The target is NusG, a transcription antitermination protein from Mycobacteriaceae. The site is a patch of strands and loops with exposed hydrophobic side chains and a few charged neighbors, and the binder is a helical miniprotein of 81 residues.

Target sequence: MVKFLLPQGAAKKPAKSSAAAAAAGASTEATLERPEILVDFEVGESVTVMDGPFATLPASISEVNAEQQKLKVLVSIFGRETPVELTFNQVSKI

Starting binder: GEETARRLLRRVKRLRARVEAVKEDSLRVRQLRIALDVLEDVLEEMLESGEIDEEELRFAQAMADRAEGQVDEVIEEARNS

Computed backbone of the complex, before any changes:
């Protein structure tokens, strides 16, 4: 009757509400619900320039002007970020 | 190398002068000015440092080619108005 004992370290009292610990903190309600509008760009979002002299270059959105349908982006060129103003149809989301 | 970078810089300066002569103040013209300013700055830095990165030079050539095509379009559209 020799066999390996698996020590059961479950002497800890199980708290019945054990589901609350770490996952709850991630759902802070940064609930700035985005209005449903025709423009769907956010500051900080990564895009690729589709047209113009900067075509094919990666960029990040710095400002959104929905009224004029313009974006201010930072295009990465030769290790520098260059602020450029583009229209919505000159970029594509990654 | 260095000679290619110098030729490209002269080309970029010529393109920039062409864009500055365009009376239209559109977003496209502003974008072209920015692109040509960046190209000029980068090429001048390459020539001043003496470090000519051939891969960066090829990128600069491609960007200048795209910008030139768009400058030609802007000028052609201005003539047809």
């Amino acid at each position: 009757m020799v066999k390996f004992l698996l020590p059961q370290g479950a002497a800890k009292k199980p708290a019945k509400s054990s589901a609350a610990a770490a996952a709850a903190g991630a759902s802070t309600e940064a609930t700035l619900e985005r209005p449903e509008i025709l423009v769907d760009f956010e500051v900080g979002e990564s895009v690729t320039v589709m047209d113009g002299p900067f075509a094919t270059l990666p960029a990040s959105i710095s400002e959104v002007n929905a009224e004029q349908q313009k974006l201010k982006v930072l295009v990465s060129i030769f290790g520098r970020e260059t602020p450029v103003e583009l229209t919505f149809n000159q970029v594509s989301k990654i | 190398g260095e000679e290619t970078a110098r030729r490209l810089l002269r080309r970029v300066k010529r393109l920039r002068a062409r864009v500055e002569a365009v009376k239209e103040d559109s977003l496209r013209v502003r974008q072209l000015r920015i692109a040509l300013d960046v190209l000029e700055d980068v090429l001048e830095e390459m020539l001043e440092s003496g470090e000519i990165d051939e891969e960066e030079l090829r990128f600069a050539q491609a960007m200048a080619d795209r910008a030139e095509g768009q400058v030609d379009e802007v000028i052609e559209e201005a003539r047809n108005s």

Initially, binder helices 2 and 3 cover target P53, F54, I77 and F78, and helix 2 also reaches target R80, E85 and L86. Every structure and binding effect here comes from computation, with nothing measured. Edits always name binder residues, and each candidate is built from and compared with the reference, the best design so far.

## Candidate 1

In silico, V42E+E56Y matches the starting design's affinity. Binder E42 adds a salt bridge to target R80, and binder Y56 hydrogen-bonds to the backbone of target F78. The extra bonds bring no evident benefit, so the start remains the reference.

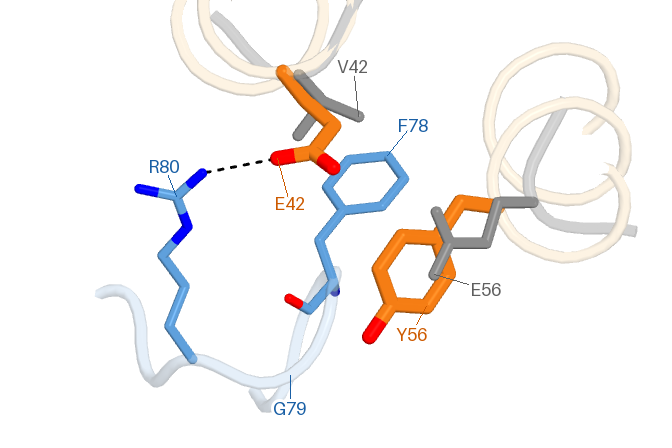
V42E+E56Y near target F78, G79 and R80, with old side chains gray, new ones orange and target residues blue. Each close-up shows one of several predicted models, with close polar atoms joined by dashes; the discussion ignores those that don't recur across predictions.

## Candidate 2

With L27Y+L32I, the predicted interaction loses strength. Binder residue 27 leaves target E85 and L86 for K70 and T87, while binder I32 only grazes target P53, where leucine sat snugly. Either loss of packing could be responsible, and neither edit stays.

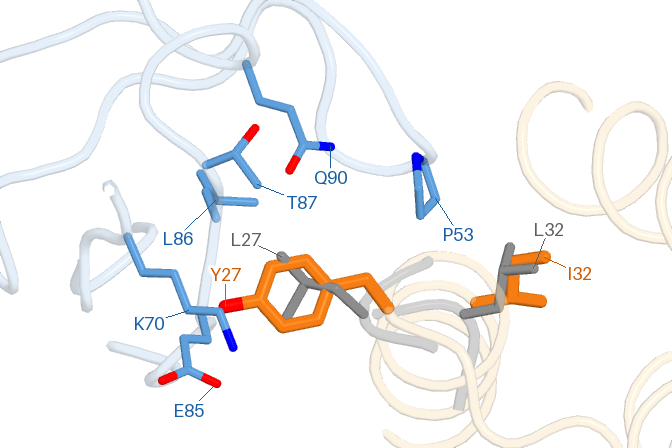
L27Y+L32I near target P53, K70, E85, L86 and T87.

## Candidate 3

The modeled complex suggests that L15I+Q31N+V42E+F59M tightens binding, making this the new reference. The shorter binder N31 gives up target L86 and Q90 but retains P53 and the hydrogen bond to E85's backbone. Binder residues 42 and 59 still meet target F78, and residue 15 stays outside the interface. Elsewhere, binder V38 gains target F78, and binder R66 bonds to target A55's backbone. Better overall seating may be the reason, but no edit is isolated.

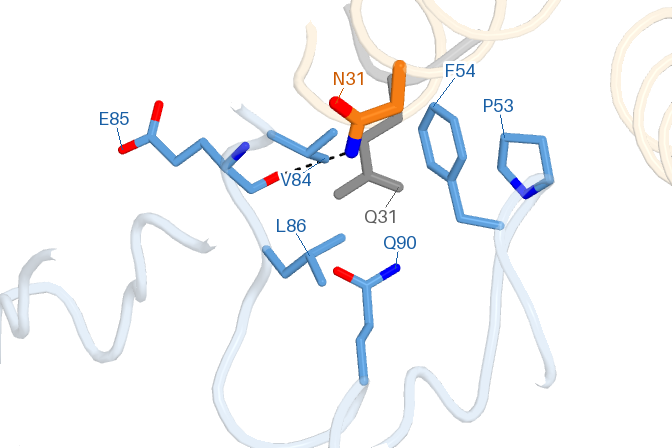
Q31N near target P53, E85, L86 and Q90.

## Candidate 4

I'd call E42L+R66Q a predicted loser for binding, so the reference stands. Binder residue 42 touches target F78 either way. Binder R66, however, hydrogen-bonds to the backbone of target P53 and A55, while glutamine hardly reaches that loop, making it the likelier culprit.

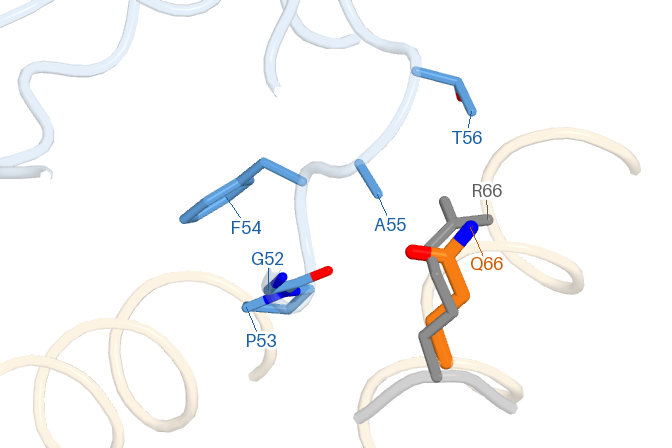
R66Q beside the target loop from G52 to A55.

## Candidate 5

The computed affinity of E56Y+Q70L improves on the reference, and both edits carry forward. Binder L70 covers target P53 as well as G52, a reasonable match of nonpolar side chain and proline ring. Binder Y56 keeps target F78 and bonds to G79's backbone. These gains apparently outweigh binder V38 leaving target I77 and binder R66 losing its bond to target A55.

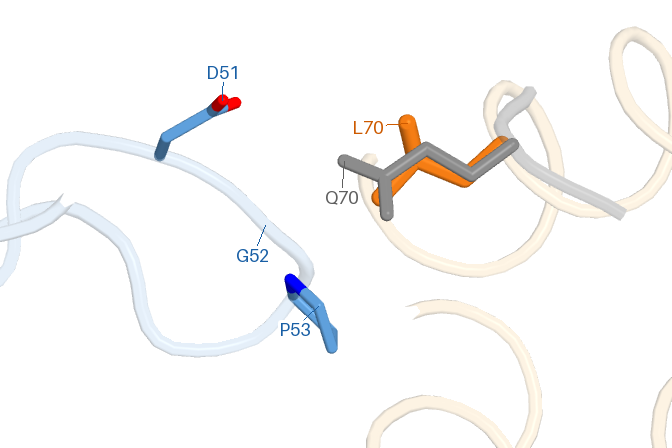
Q70L near target D51, G52 and P53.

## Candidate 6

With L27V+A35S+E42N+A67K, the predicted interaction weakens sharply, and the edits are dropped. No reliable pose emerges, so contacts cannot explain the result. In the reference, binder A35 sits against target P53 and F54, where a polar serine might be unwelcome.

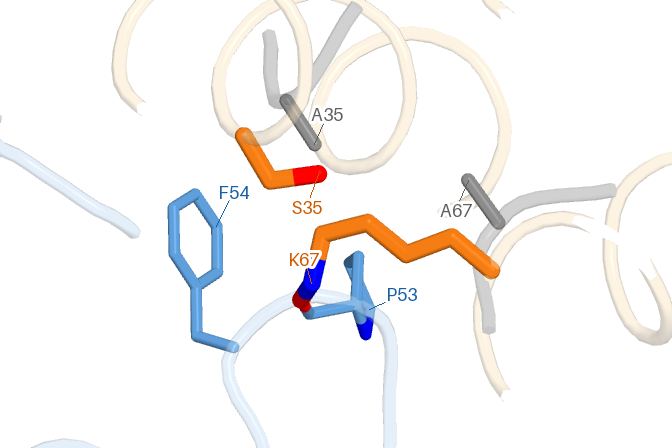
A35S+A67K near target P53 and F54.

## Candidate 7

Modeling suggests that L27I+R30L+E45D+M59F greatly loosens binding, leaving the reference unchanged. Two salt bridges disappear: binder R30 to target E85, and binder E45 to target R80. Binder F59 adds packing against target L57, I77 and F78, and binder I27 adds target K70, but this seemingly cannot compensate.

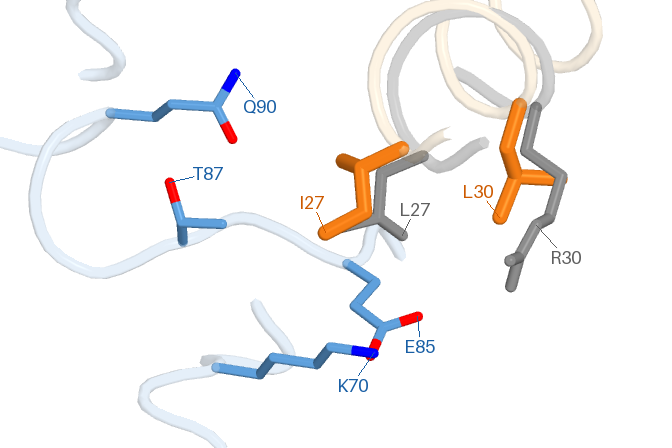
L27I+R30L near target K70 and E85.

## Candidate 8

I'd call L39V+E45Q+M59W+L70W a heavy loser in predicted binding, and it is discarded. Binder W59 reaches target L57, I77 and F78, while binder W70 meets the same residues as leucine. Meanwhile, binder residues 38, 39 and 42 lose target F78, and the bonds to target R80 and G79 vanish. The bulky rings may displace their neighbors.

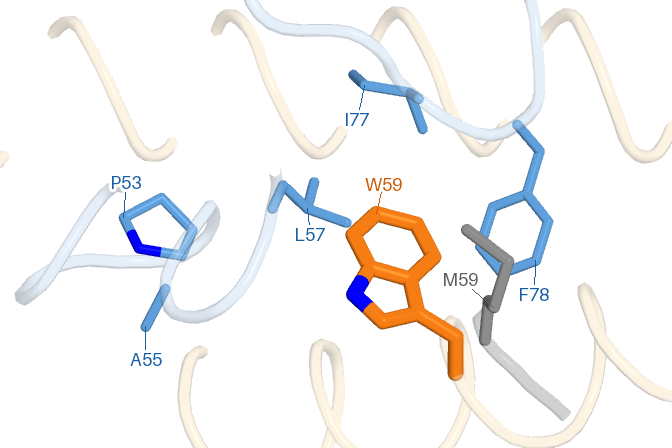
M59W near target L57, I77 and F78.

## Candidate 9

In silico, the affinity of L27V+R66H+A67L+L70I falls far below the reference, which stays. The shorter binder V27 scarcely reaches target E85, and binder H66 trades target A55 for a bond to G52's backbone. Binder L67 and I70 both meet target P53, yet binder A35, Y56 and M63 each lose a contact, suggesting a disturbed fit.

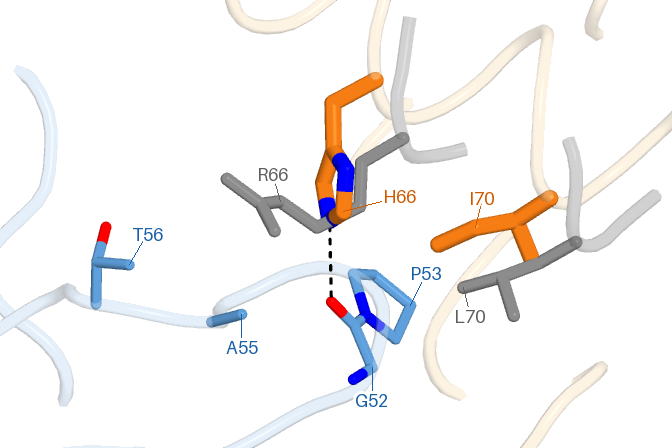
R66H+L70I near target G52, P53 and A55.

## Candidate 10

With E48R+E55F+A67V, the predicted interaction gains strength, and this becomes the reference. Binder residues 48 and 55 have no lasting target contact before or after, and residue 67 still only brushes target P53. Binder V38 picks up target T82, but the contacts leave the gain largely unexplained.

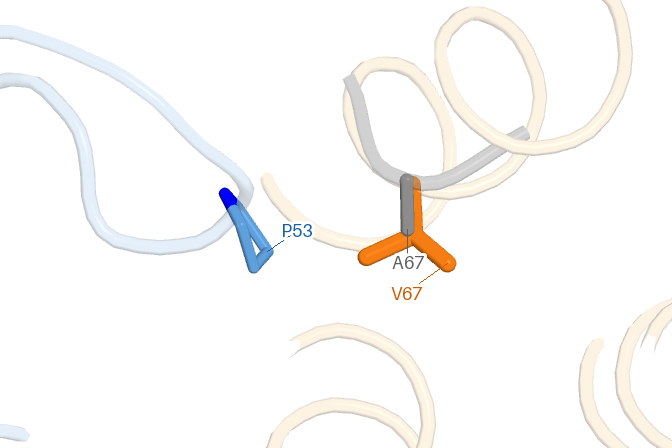
A67V near target P53.

## Candidate 11

The modeled complex suggests that R30H+N31F+V38L loosens binding severely, so none is kept. Binder H30 loses the salt bridge to target E85. Binder F31 meets target P53 and L86, but its ring cannot hydrogen-bond to E85's backbone. Binder L27 also leaves that strand, while binder L38 swaps target F78 for F54. Releasing the strand is the likely cost.

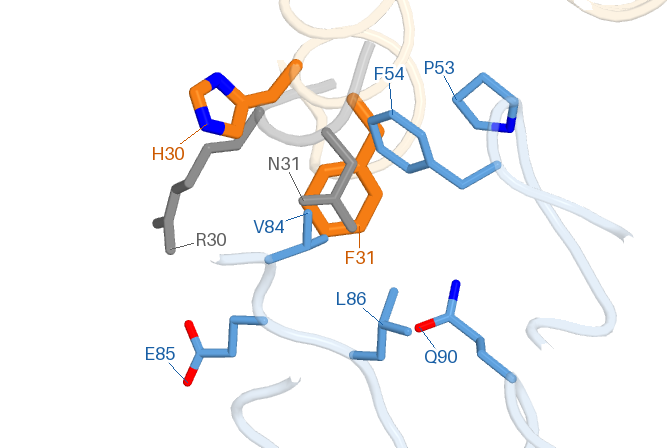
N31F+R30H near target P53, E85 and L86.

## Candidate 12

I'd call V19L+V38E+F55R+Y56N neutral for predicted binding, and the reference holds. Binder E38 gains a salt bridge to target R80 and a hydrogen bond to target T82. Possibly offsetting this, binder N56 lacks the bond to target G79, and binder M63 leaves target F54 and I77. Binder residues 19 and 55 remain off the interface.

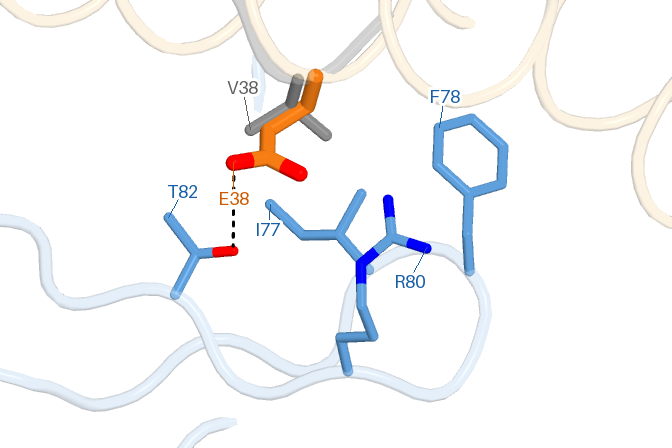
V38E near target I77, F78, R80 and T82.

## Candidate 13

The computed affinity of L39M+Y56M+A60I declines, and the edits are set aside. All three new side chains touch target F78, but binder M56 lacks tyrosine's bond to target G79. Contacts with target I77, T82 and L86 also go, so added bulk around F78 may compromise packing elsewhere.

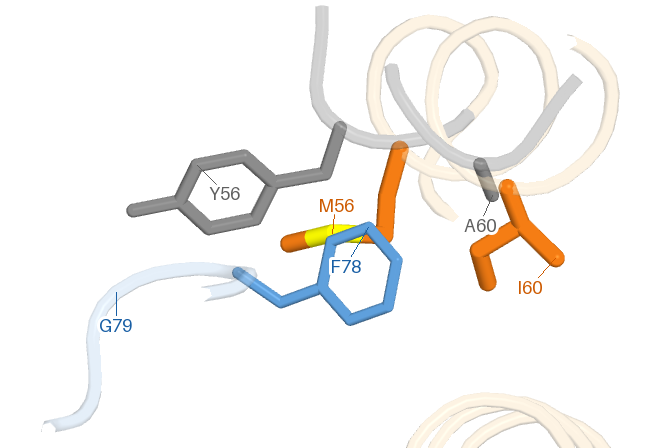
Y56M+A60I near target F78 and G79.

## Candidate 14

With I34P+R66N, the predicted interaction loses much of its strength, and the reference stays. Binder P34 nearly loses target F54, and proline may distort helix 2, consistent with the broken salt bridge from binder R30 to target E85. Binder N66 bonds to the backbone of target G52 and P53 but lacks arginine's packing against P53 and A55.

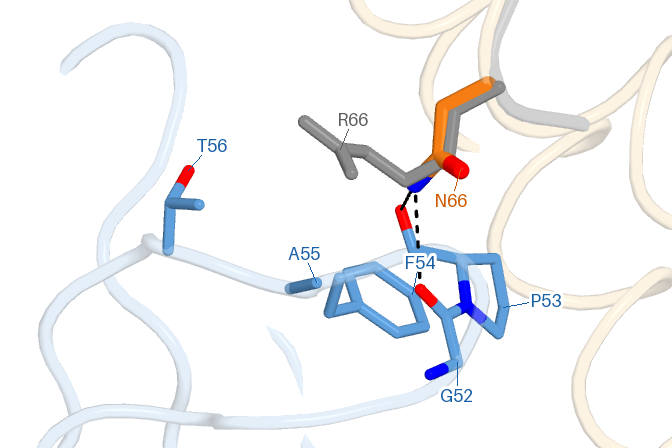
R66N near target G52, P53 and A55.

## Candidate 15

Modeling suggests that N31K+M63L+R66W+L70M makes binding far looser, so it is dropped. Its pose is too uncertain to interpret. All four replaced residues contact the target loop from G52 to A55 in the reference, so that shared fit may be disrupted.

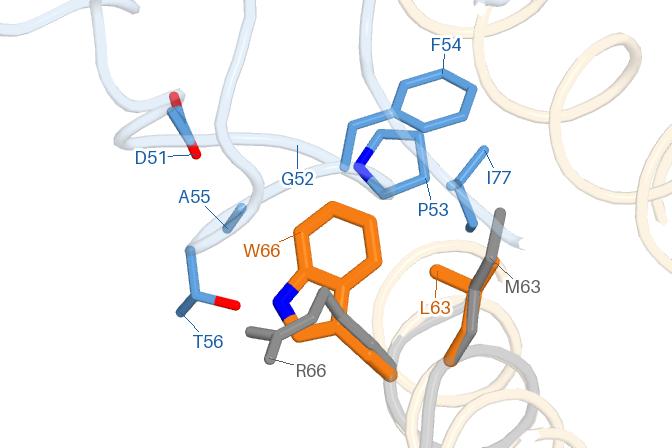
R66W+M63L laid onto the reference pose, near target P53, F54, A55 and I77.

## Candidate 16

I'd call R30E+A60M+R66Q+L70Y a big loser in predicted binding, and it is not kept. Binder E30 shares the charge of target E85 and loses that salt bridge, a plausible cause. Binder Q66 replaces packing with backbone bonds to target P53 and A55. Binder M60 and Y70 keep their predecessors' partners, but binder Y56 loses its bond to target G79.

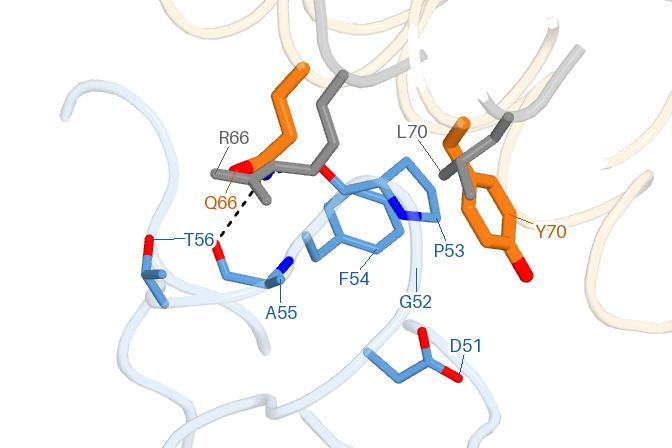
R66Q+L70Y near target G52, P53 and A55.

## What this target wants

The best design is candidate 10, predicted to bind far better than the start, with a confidently modeled interface. It carries L15I+Q31N+V42E+E48R+E55F+E56Y+F59M+A67V+Q70L.

Final binder: GEETARRLLRRVKRIRARVEAVKEDSLRVRNLRIALDVLEDELEEMLRSGEIDEFYLRMAQAMADRVEGLVDEVIEEARNS

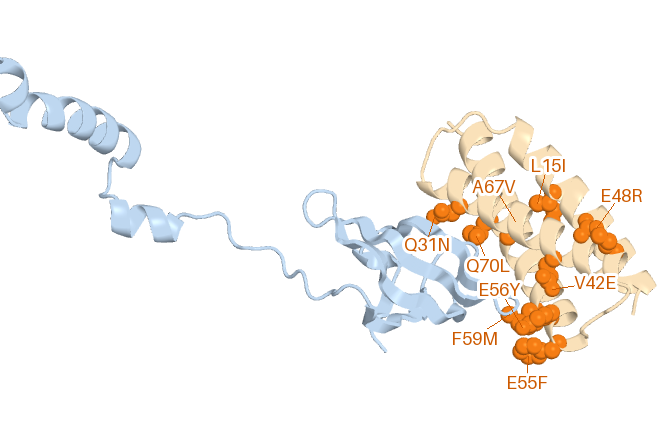
The final complex, with the target pale blue, the binder pale orange and side chains that differ from the start as orange spheres.

Because edits always come in groups, individual preferences are inferences. Along target E85 and L86, the predictions favor binder L27 for packing, R30 for a salt bridge and a small amide, N31, for a backbone hydrogen bond.

Around target P53 and F54, they favor nonpolar binder L32, I34, A35, M63 and L70, plus the long side chain of R66. Every candidate replacing that arginine fares worse, even when the substitute makes hydrogen bonds. Target F78 is surrounded by binder V38, E42, Y56 and a small A60, although positions 38 and 56 show some tolerance.

The predictions disfavor proline in helix 2, losing the polar links to target E85, and bulky aromatics at binder positions 31, 66 or 70. They also argue against enlarging binder M59 or A60 for extra packing at the expense of existing contacts.